Scientist: The target is an anti-sigma factor antagonist from Leptospiraceae: MVIRETSSNQVVVITIEGEVDLYNAKELKDILDDKMRKHQYEIVVNLEKVPFMDSSGIGTLVTAMYKLKKYHGNLKVCSVHGSVAKVFKMTGMESHLEVFDTEEMAVQSLISERNSHSD

The starting design is an antibody Fv: VH: EVQLVESGGGLVQPGGSLRLSCAASGFTDDHRVMHWVRQAPGKGLEWVASIDIEIGLGYYADSVKGRFTISADTSKNTAYLQMNSLRAEDTAVYYCARLEVDSKTRTQNIYWGQGTLVTVSS VL: DIQMTQSPSSLSASVGDRVTITCRASQSIYGYLAWYQQKPGKAPKLLIYSASNLASGVPSRFSGSRSGTDFTLTISSLQPEDFATYYCQQHYSSPFGPDTFGQGTKVEIK

Modelled complex:
């Protein structure tokens, strides 16, 4: 699993390449926890290059999302496809995690939430 | 030494309540999901509930949703199962279990407690 | 929900026999299947994880295999301590959905 980070308008974009499973989900968890420790509470996870993710991988994202909400942040997911989309549907986690077709849509959604909160 | 110890089982009338505890010790991994699995007399194993101890998020079997609540106290390394509106079909030995994963060796183990008996009878 | 169909529900065998127990998943669970042994009054004991990997301390006469959604536990030469009930369990949906168990297979002395 390879993880790359970019930042856009104070939103951190984490792009994952490769499979995510119970054996490597901790690596993802540690990166997400590091963002929280650095006060980066608005995160998009891009799954475009993830051909497989099990329930442990999805659970890592859900855990991070709930932790971020405690800091009035959020975690959103984009570019879910193939077998990963099937796992999201099977687990019902699409009712907890907002999933967007594109990275731009996910980033814009976080920016919109930020502006509504500051009102 | 890794240990899971259940407690809180007993005899209760239908409609009653019980609270089970599962105390964990000796675990060194970061995988913090705890499970409750039950076994009715002479029957098979049935998953009841799980909890992500880090965020307190619980997941339940349909047969217990709305009646059972799973929780945790991380300072005591203990998970709890609050069982309300108990029915005769809830009579079972209740086990707690925890998966341990070693990412280096790509191995799994699951640890079980000894079980605690819950009897729901009028 | 992912259903696990385990067969047979019971069997009678003699020491030294080769025993085969099967589980079928109602949908793909990849290799996310475990096998357990349970003796009366005891908690289940993990035998096989990830469909085919032998758990620590488990004798090599136990083996697991997978063909698609069909999973097999084999005991190559049954020993007196192997008379027990055996369960399969899928954990592909864990922790969000049920860790669905097969109904069990009781292995009895003939």

How does it sit, numbering sequentially along each chain?

Colleague: Heavy-chain CDR-H2 lies against the target helix bearing T63, Y66 and K67, while CDR-H3 covers target loop residues L22 and Y23. The light chain meets target F52, D54 and S55 and a patch around M90. All structures and outcomes here are model predictions, and experiments might disagree.

Scientist: What happens with heavy-chain E54→Q plus light-chain Y92→A?

Colleague: The pair is strongly disfavored by the calculation. Glutamine gives up glutamate's salt bridges to target K29 and K67. Alanine keeps the backbone hydrogen bond to target S55 but loses contact with M90. Either loss could matter, and the starting design remains the incumbent.

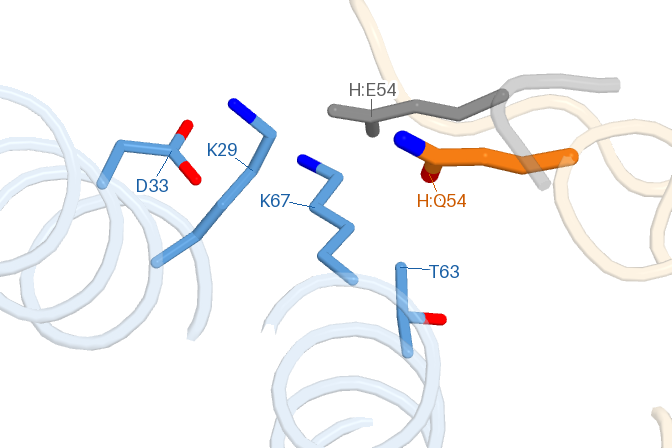
Heavy-chain E54→Q, with the old side chain gray, the new orange, and target K29, D33, T63 and K67 blue. Dashes in these pictures mark polar contacts in a single prediction; a bond that most other predictions lack is treated as absent in the text.

Scientist: And heavy-chain D52→N?

Colleague: It is predicted to improve binding and becomes the incumbent. Both residues hydrogen-bond to target T63, which now also touches heavy-chain E54. A neutral side chain may suit this uncharged spot better than a carboxylate.

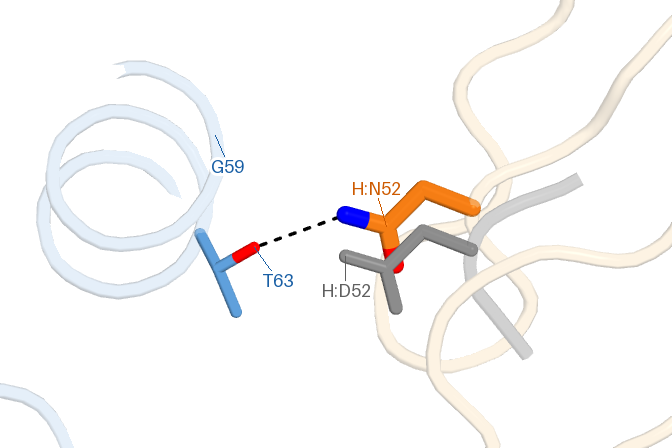
Heavy-chain D52→N beside target G59 and T63.

Scientist: What about light-chain Y92→H?

Colleague: This variant is less likely to bind, by the model. Histidine preserves the contacts with target S55 and M90, so these leave the decline unexplained.

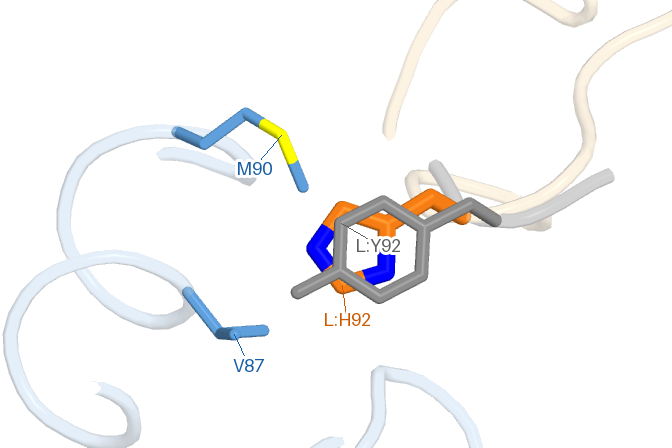
Light-chain Y92→H near target V87 and M90.

Scientist: How does heavy-chain N52→S fare?

Colleague: The calculation disfavors it. Serine loses the hydrogen bond to target T63 and seems too short to make another lasting contact. Heavy-chain E54 also loses its salt bridge to target K29.

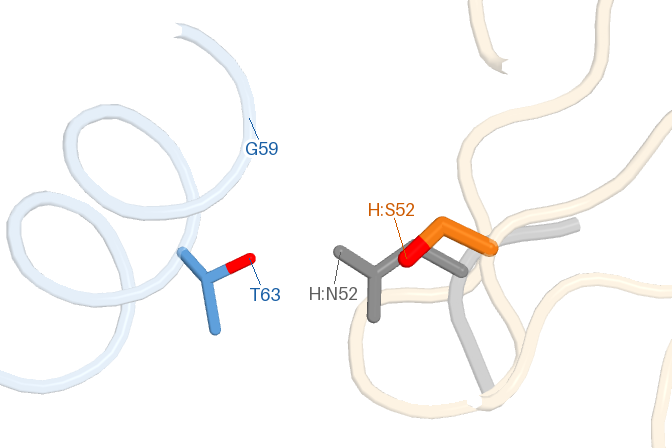
Heavy-chain N52→S beside target G59 and T63.

Scientist: And heavy-chain E54→Y?

Colleague: It is predicted to be severely damaging. The model cannot place the antibody reliably, so the new contacts are unknown. A bulky, neutral ring is probably a poor replacement for an acid pairing with target K29 and K67.

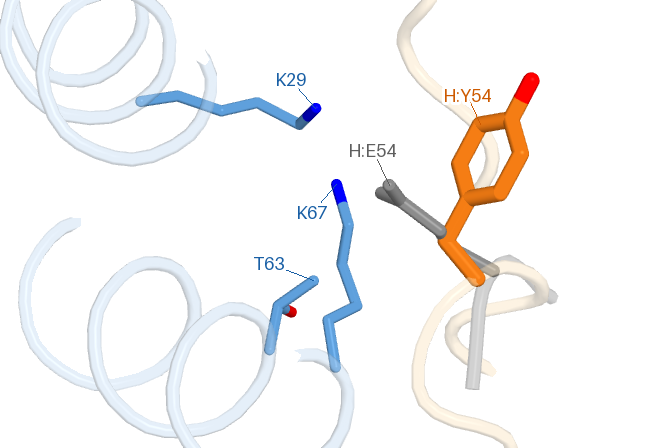
Heavy-chain E54→Y, overlaid on the earlier pose, near target K29, T63 and K67.

Scientist: What does heavy-chain R106→L do?

Colleague: It is predicted to impair binding. Leucine still rests against target Y23 and adds a backbone hydrogen bond there, but loses the salt bridge to D21. This partly acidic loop may prefer a long, polar side chain.

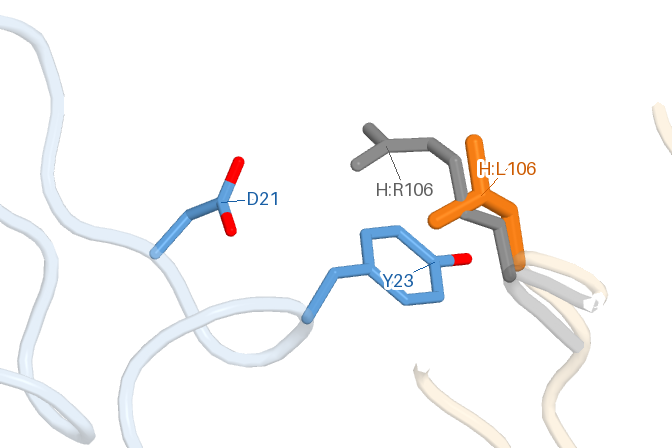
Heavy-chain R106→L with target D21 and Y23.

Scientist: What about light-chain S93→L?

Colleague: The calculation favors it, so it joins heavy-chain N52 in the incumbent. Serine touches target M90, whereas leucine reaches T91 too, plausibly burying more nonpolar surface.

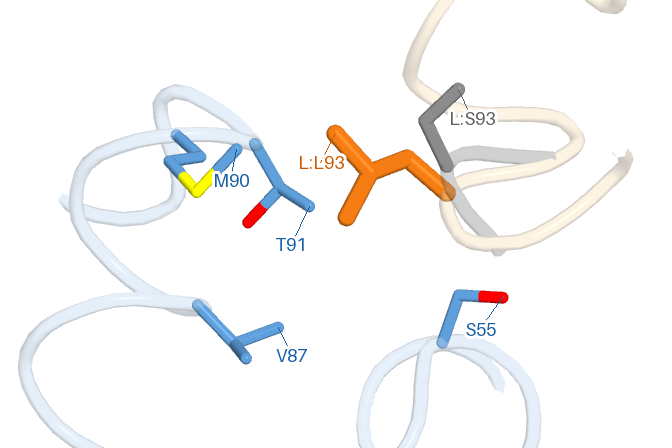
Light-chain S93→L among target S55, V87, M90 and T91.

Scientist: And heavy-chain E54→H with light-chain L93→N?

Colleague: That variant is far less likely to bind, by the model, and has no dependable placement. Histidine removes the negative charge facing target K29 and K67, and asparagine makes the residue facing M90 and T91 polar. Their effects cannot be separated.

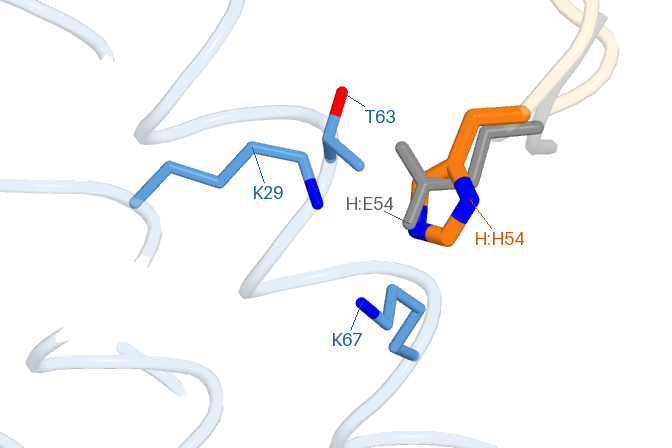
Heavy-chain E54→H, overlaid on the earlier pose, near target K29, T63 and K67.

Scientist: How does light-chain L93→F compare?

Colleague: It is disfavored by the calculation. Phenylalanine touches target M90 and T91 as leucine does, so the contacts give no clear reason. Perhaps a rigid ring fits less comfortably.

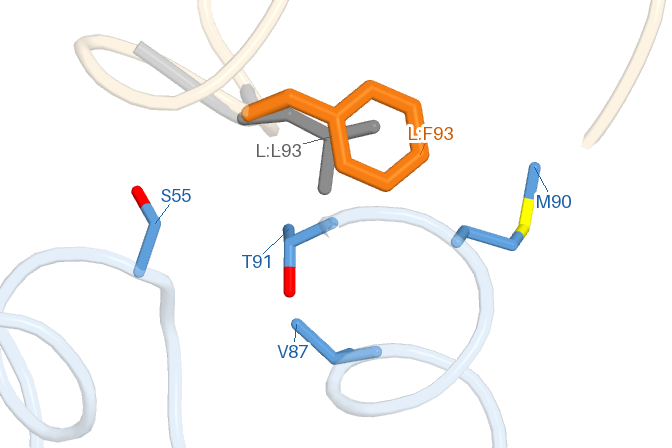
Light-chain L93→F among target S55, V87, M90 and T91.

Scientist: And heavy-chain S103→P?

Colleague: It is predicted to be tolerated, without gain, so the incumbent stays. Proline keeps serine's contact with target Y23. Heavy-chain R106 loses its salt bridge to target D21, suggesting that this bridge is dispensable.

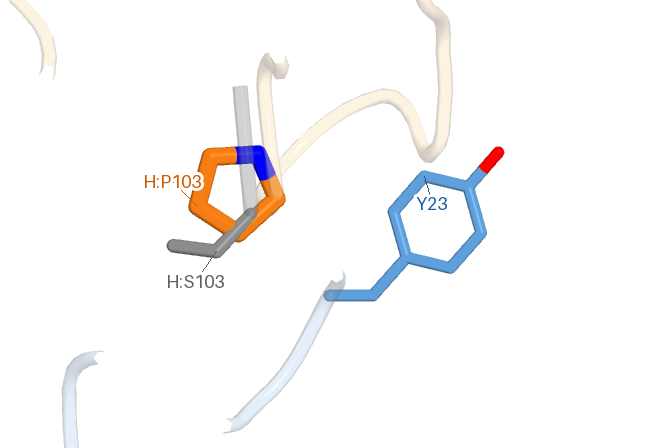
Heavy-chain S103→P beside target Y23.

Scientist: What about light-chain Y30→F?

Colleague: Predicted binding is essentially unchanged, and tyrosine stays. Either ring lies against target F52, so the hydroxyl appears to add little.

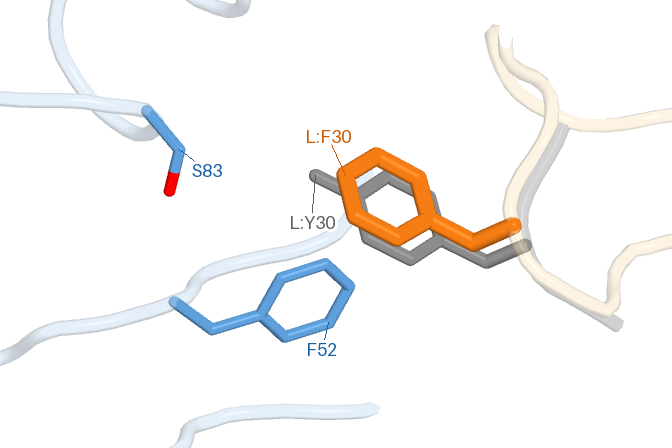
Light-chain Y30→F near target F52 and S83.

Scientist: What does heavy-chain L57→V do?

Colleague: The calculation is indifferent, and leucine stays. The shorter valine keeps contact with target Y66 but no longer reaches H96, which seems a minor partner.

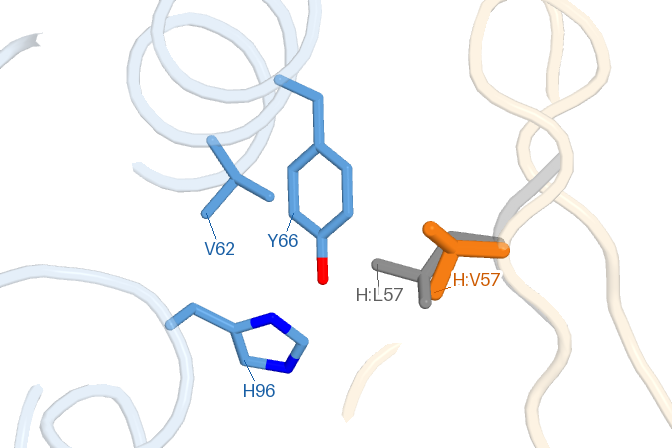
Heavy-chain L57→V with target V62, Y66 and H96.

Scientist: And heavy-chain R106→Y plus light-chain S50→V?

Colleague: Together they are predicted to impair binding. Tyrosine keeps contact with target Y23 and adds a backbone hydrogen bond, but forms no salt bridge with D21. Light-chain position 50 only grazes target Y23 either way. Contacts with target T63 and I58 also lapse elsewhere, leaving the cause uncertain.

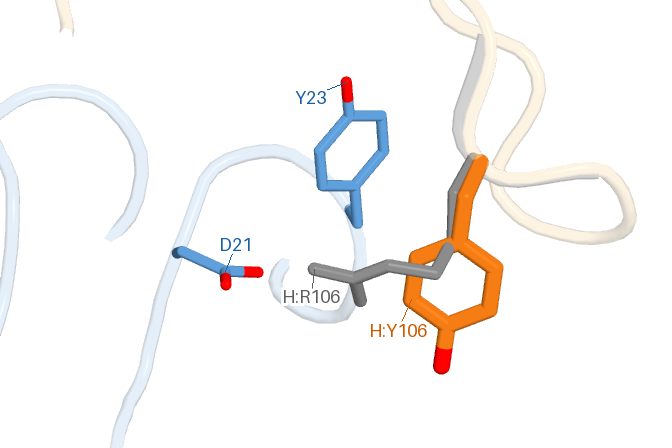
Heavy-chain R106→Y with target D21 and Y23.

Scientist: How about light-chain Y30→G and Y32→K together?

Colleague: The calculation disfavors them. Lysine trades tyrosine's hydrogen bond to target D54 for a salt bridge, but both positions lose target F52, and position 32 also loses L22. The charge pair apparently cannot repay the lost aromatic packing.

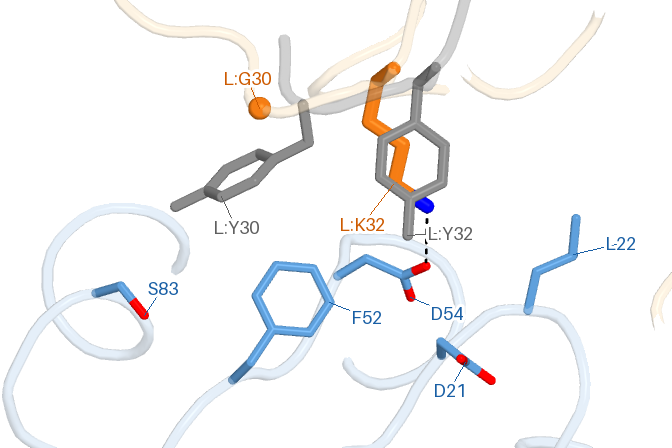
Light-chain Y32→K and Y30→G around target L22, F52 and D54.

Scientist: And heavy-chain I55→Y?

Colleague: It is predicted to be neutral, so isoleucine stays. Tyrosine adds target V62 to the contacts with T63 and Y66, while heavy-chain N52 loses its hydrogen bond to T63. These changes may cancel.

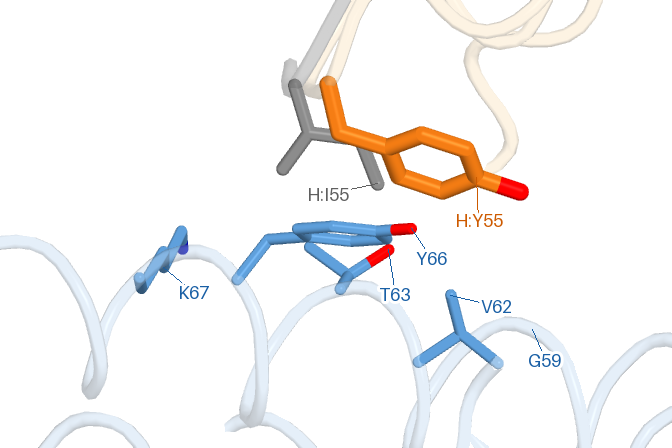
Heavy-chain I55→Y along target V62, T63 and Y66.

Scientist: What about heavy-chain N52→M with light-chain G97→S?

Colleague: The pair is predicted to be advantageous and enters the incumbent. Methionine exchanges the hydrogen bond to target T63 for packing against G59 and V62, a surface that plausibly suits a flexible, nonpolar side chain. The gain comes despite heavy-chain R106 losing its salt bridge to target D21. Light-chain position 97 has no lasting target contact either way, but could shape its loop, so neither substitution earns sole credit.

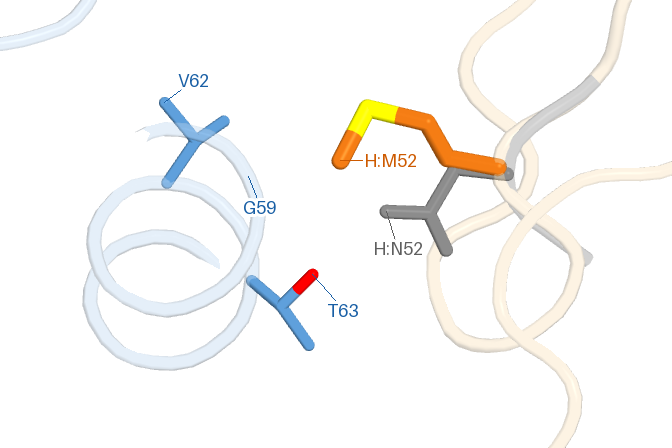
Heavy-chain N52→M beside target G59, V62 and T63.

Scientist: Which design is best overall?

Colleague: That one, with heavy-chain M52 and light-chain L93 and S97. The model places it confidently and finds it far more likely to bind than the start. Its sequence is: VH: EVQLVESGGGLVQPGGSLRLSCAASGFTDDHRVMHWVRQAPGKGLEWVASIMIEIGLGYYADSVKGRFTISADTSKNTAYLQMNSLRAEDTAVYYCARLEVDSKTRTQNIYWGQGTLVTVSS VL: DIQMTQSPSSLSASVGDRVTITCRASQSIYGYLAWYQQKPGKAPKLLIYSASNLASGVPSRFSGSRSGTDFTLTISSLQPEDFATYYCQQHYLSPFSPDTFGQGTKVEIK

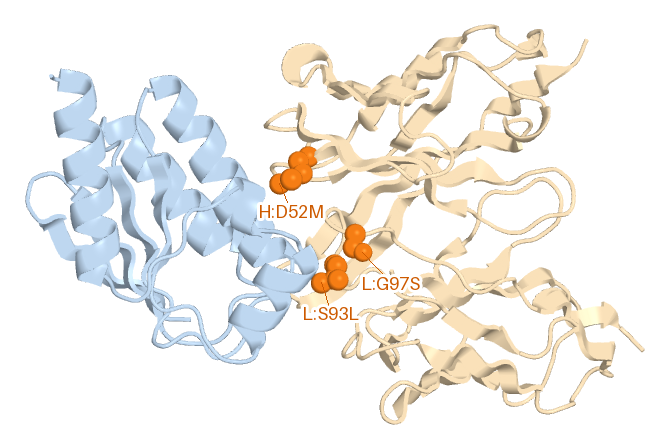
The final complex, with the target pale blue, the binder pale orange and side chains that differ from the start as orange spheres.

Scientist: So what does this target want from a binder?

Colleague: The predictions favor glutamate at heavy-chain 54, facing target K29 and K67. Every variant replacing it fares much worse, though only tyrosine appears as a lone substitution. Heavy-chain 52 seems best neutral and long enough to reach the target helix, with hydrophobic residues at 55 and 57 against target Y66. Heavy-chain V101 and Q108 cover target L22 and Y23, and arginine is preferred to leucine at heavy-chain 106, even though its salt bridge comes and goes.

On the light chain, the predictions favor leucine at 93 against target M90 and T91, tyrosine at 92, and keeping the aromatic pair at 30 and 32 beside target F52. Light-chain F96 packs broadly, though no variant tests it. They argue against serine at heavy-chain 52, phenylalanine at light-chain 93, and sacrificing the aromatic pair for a salt bridge.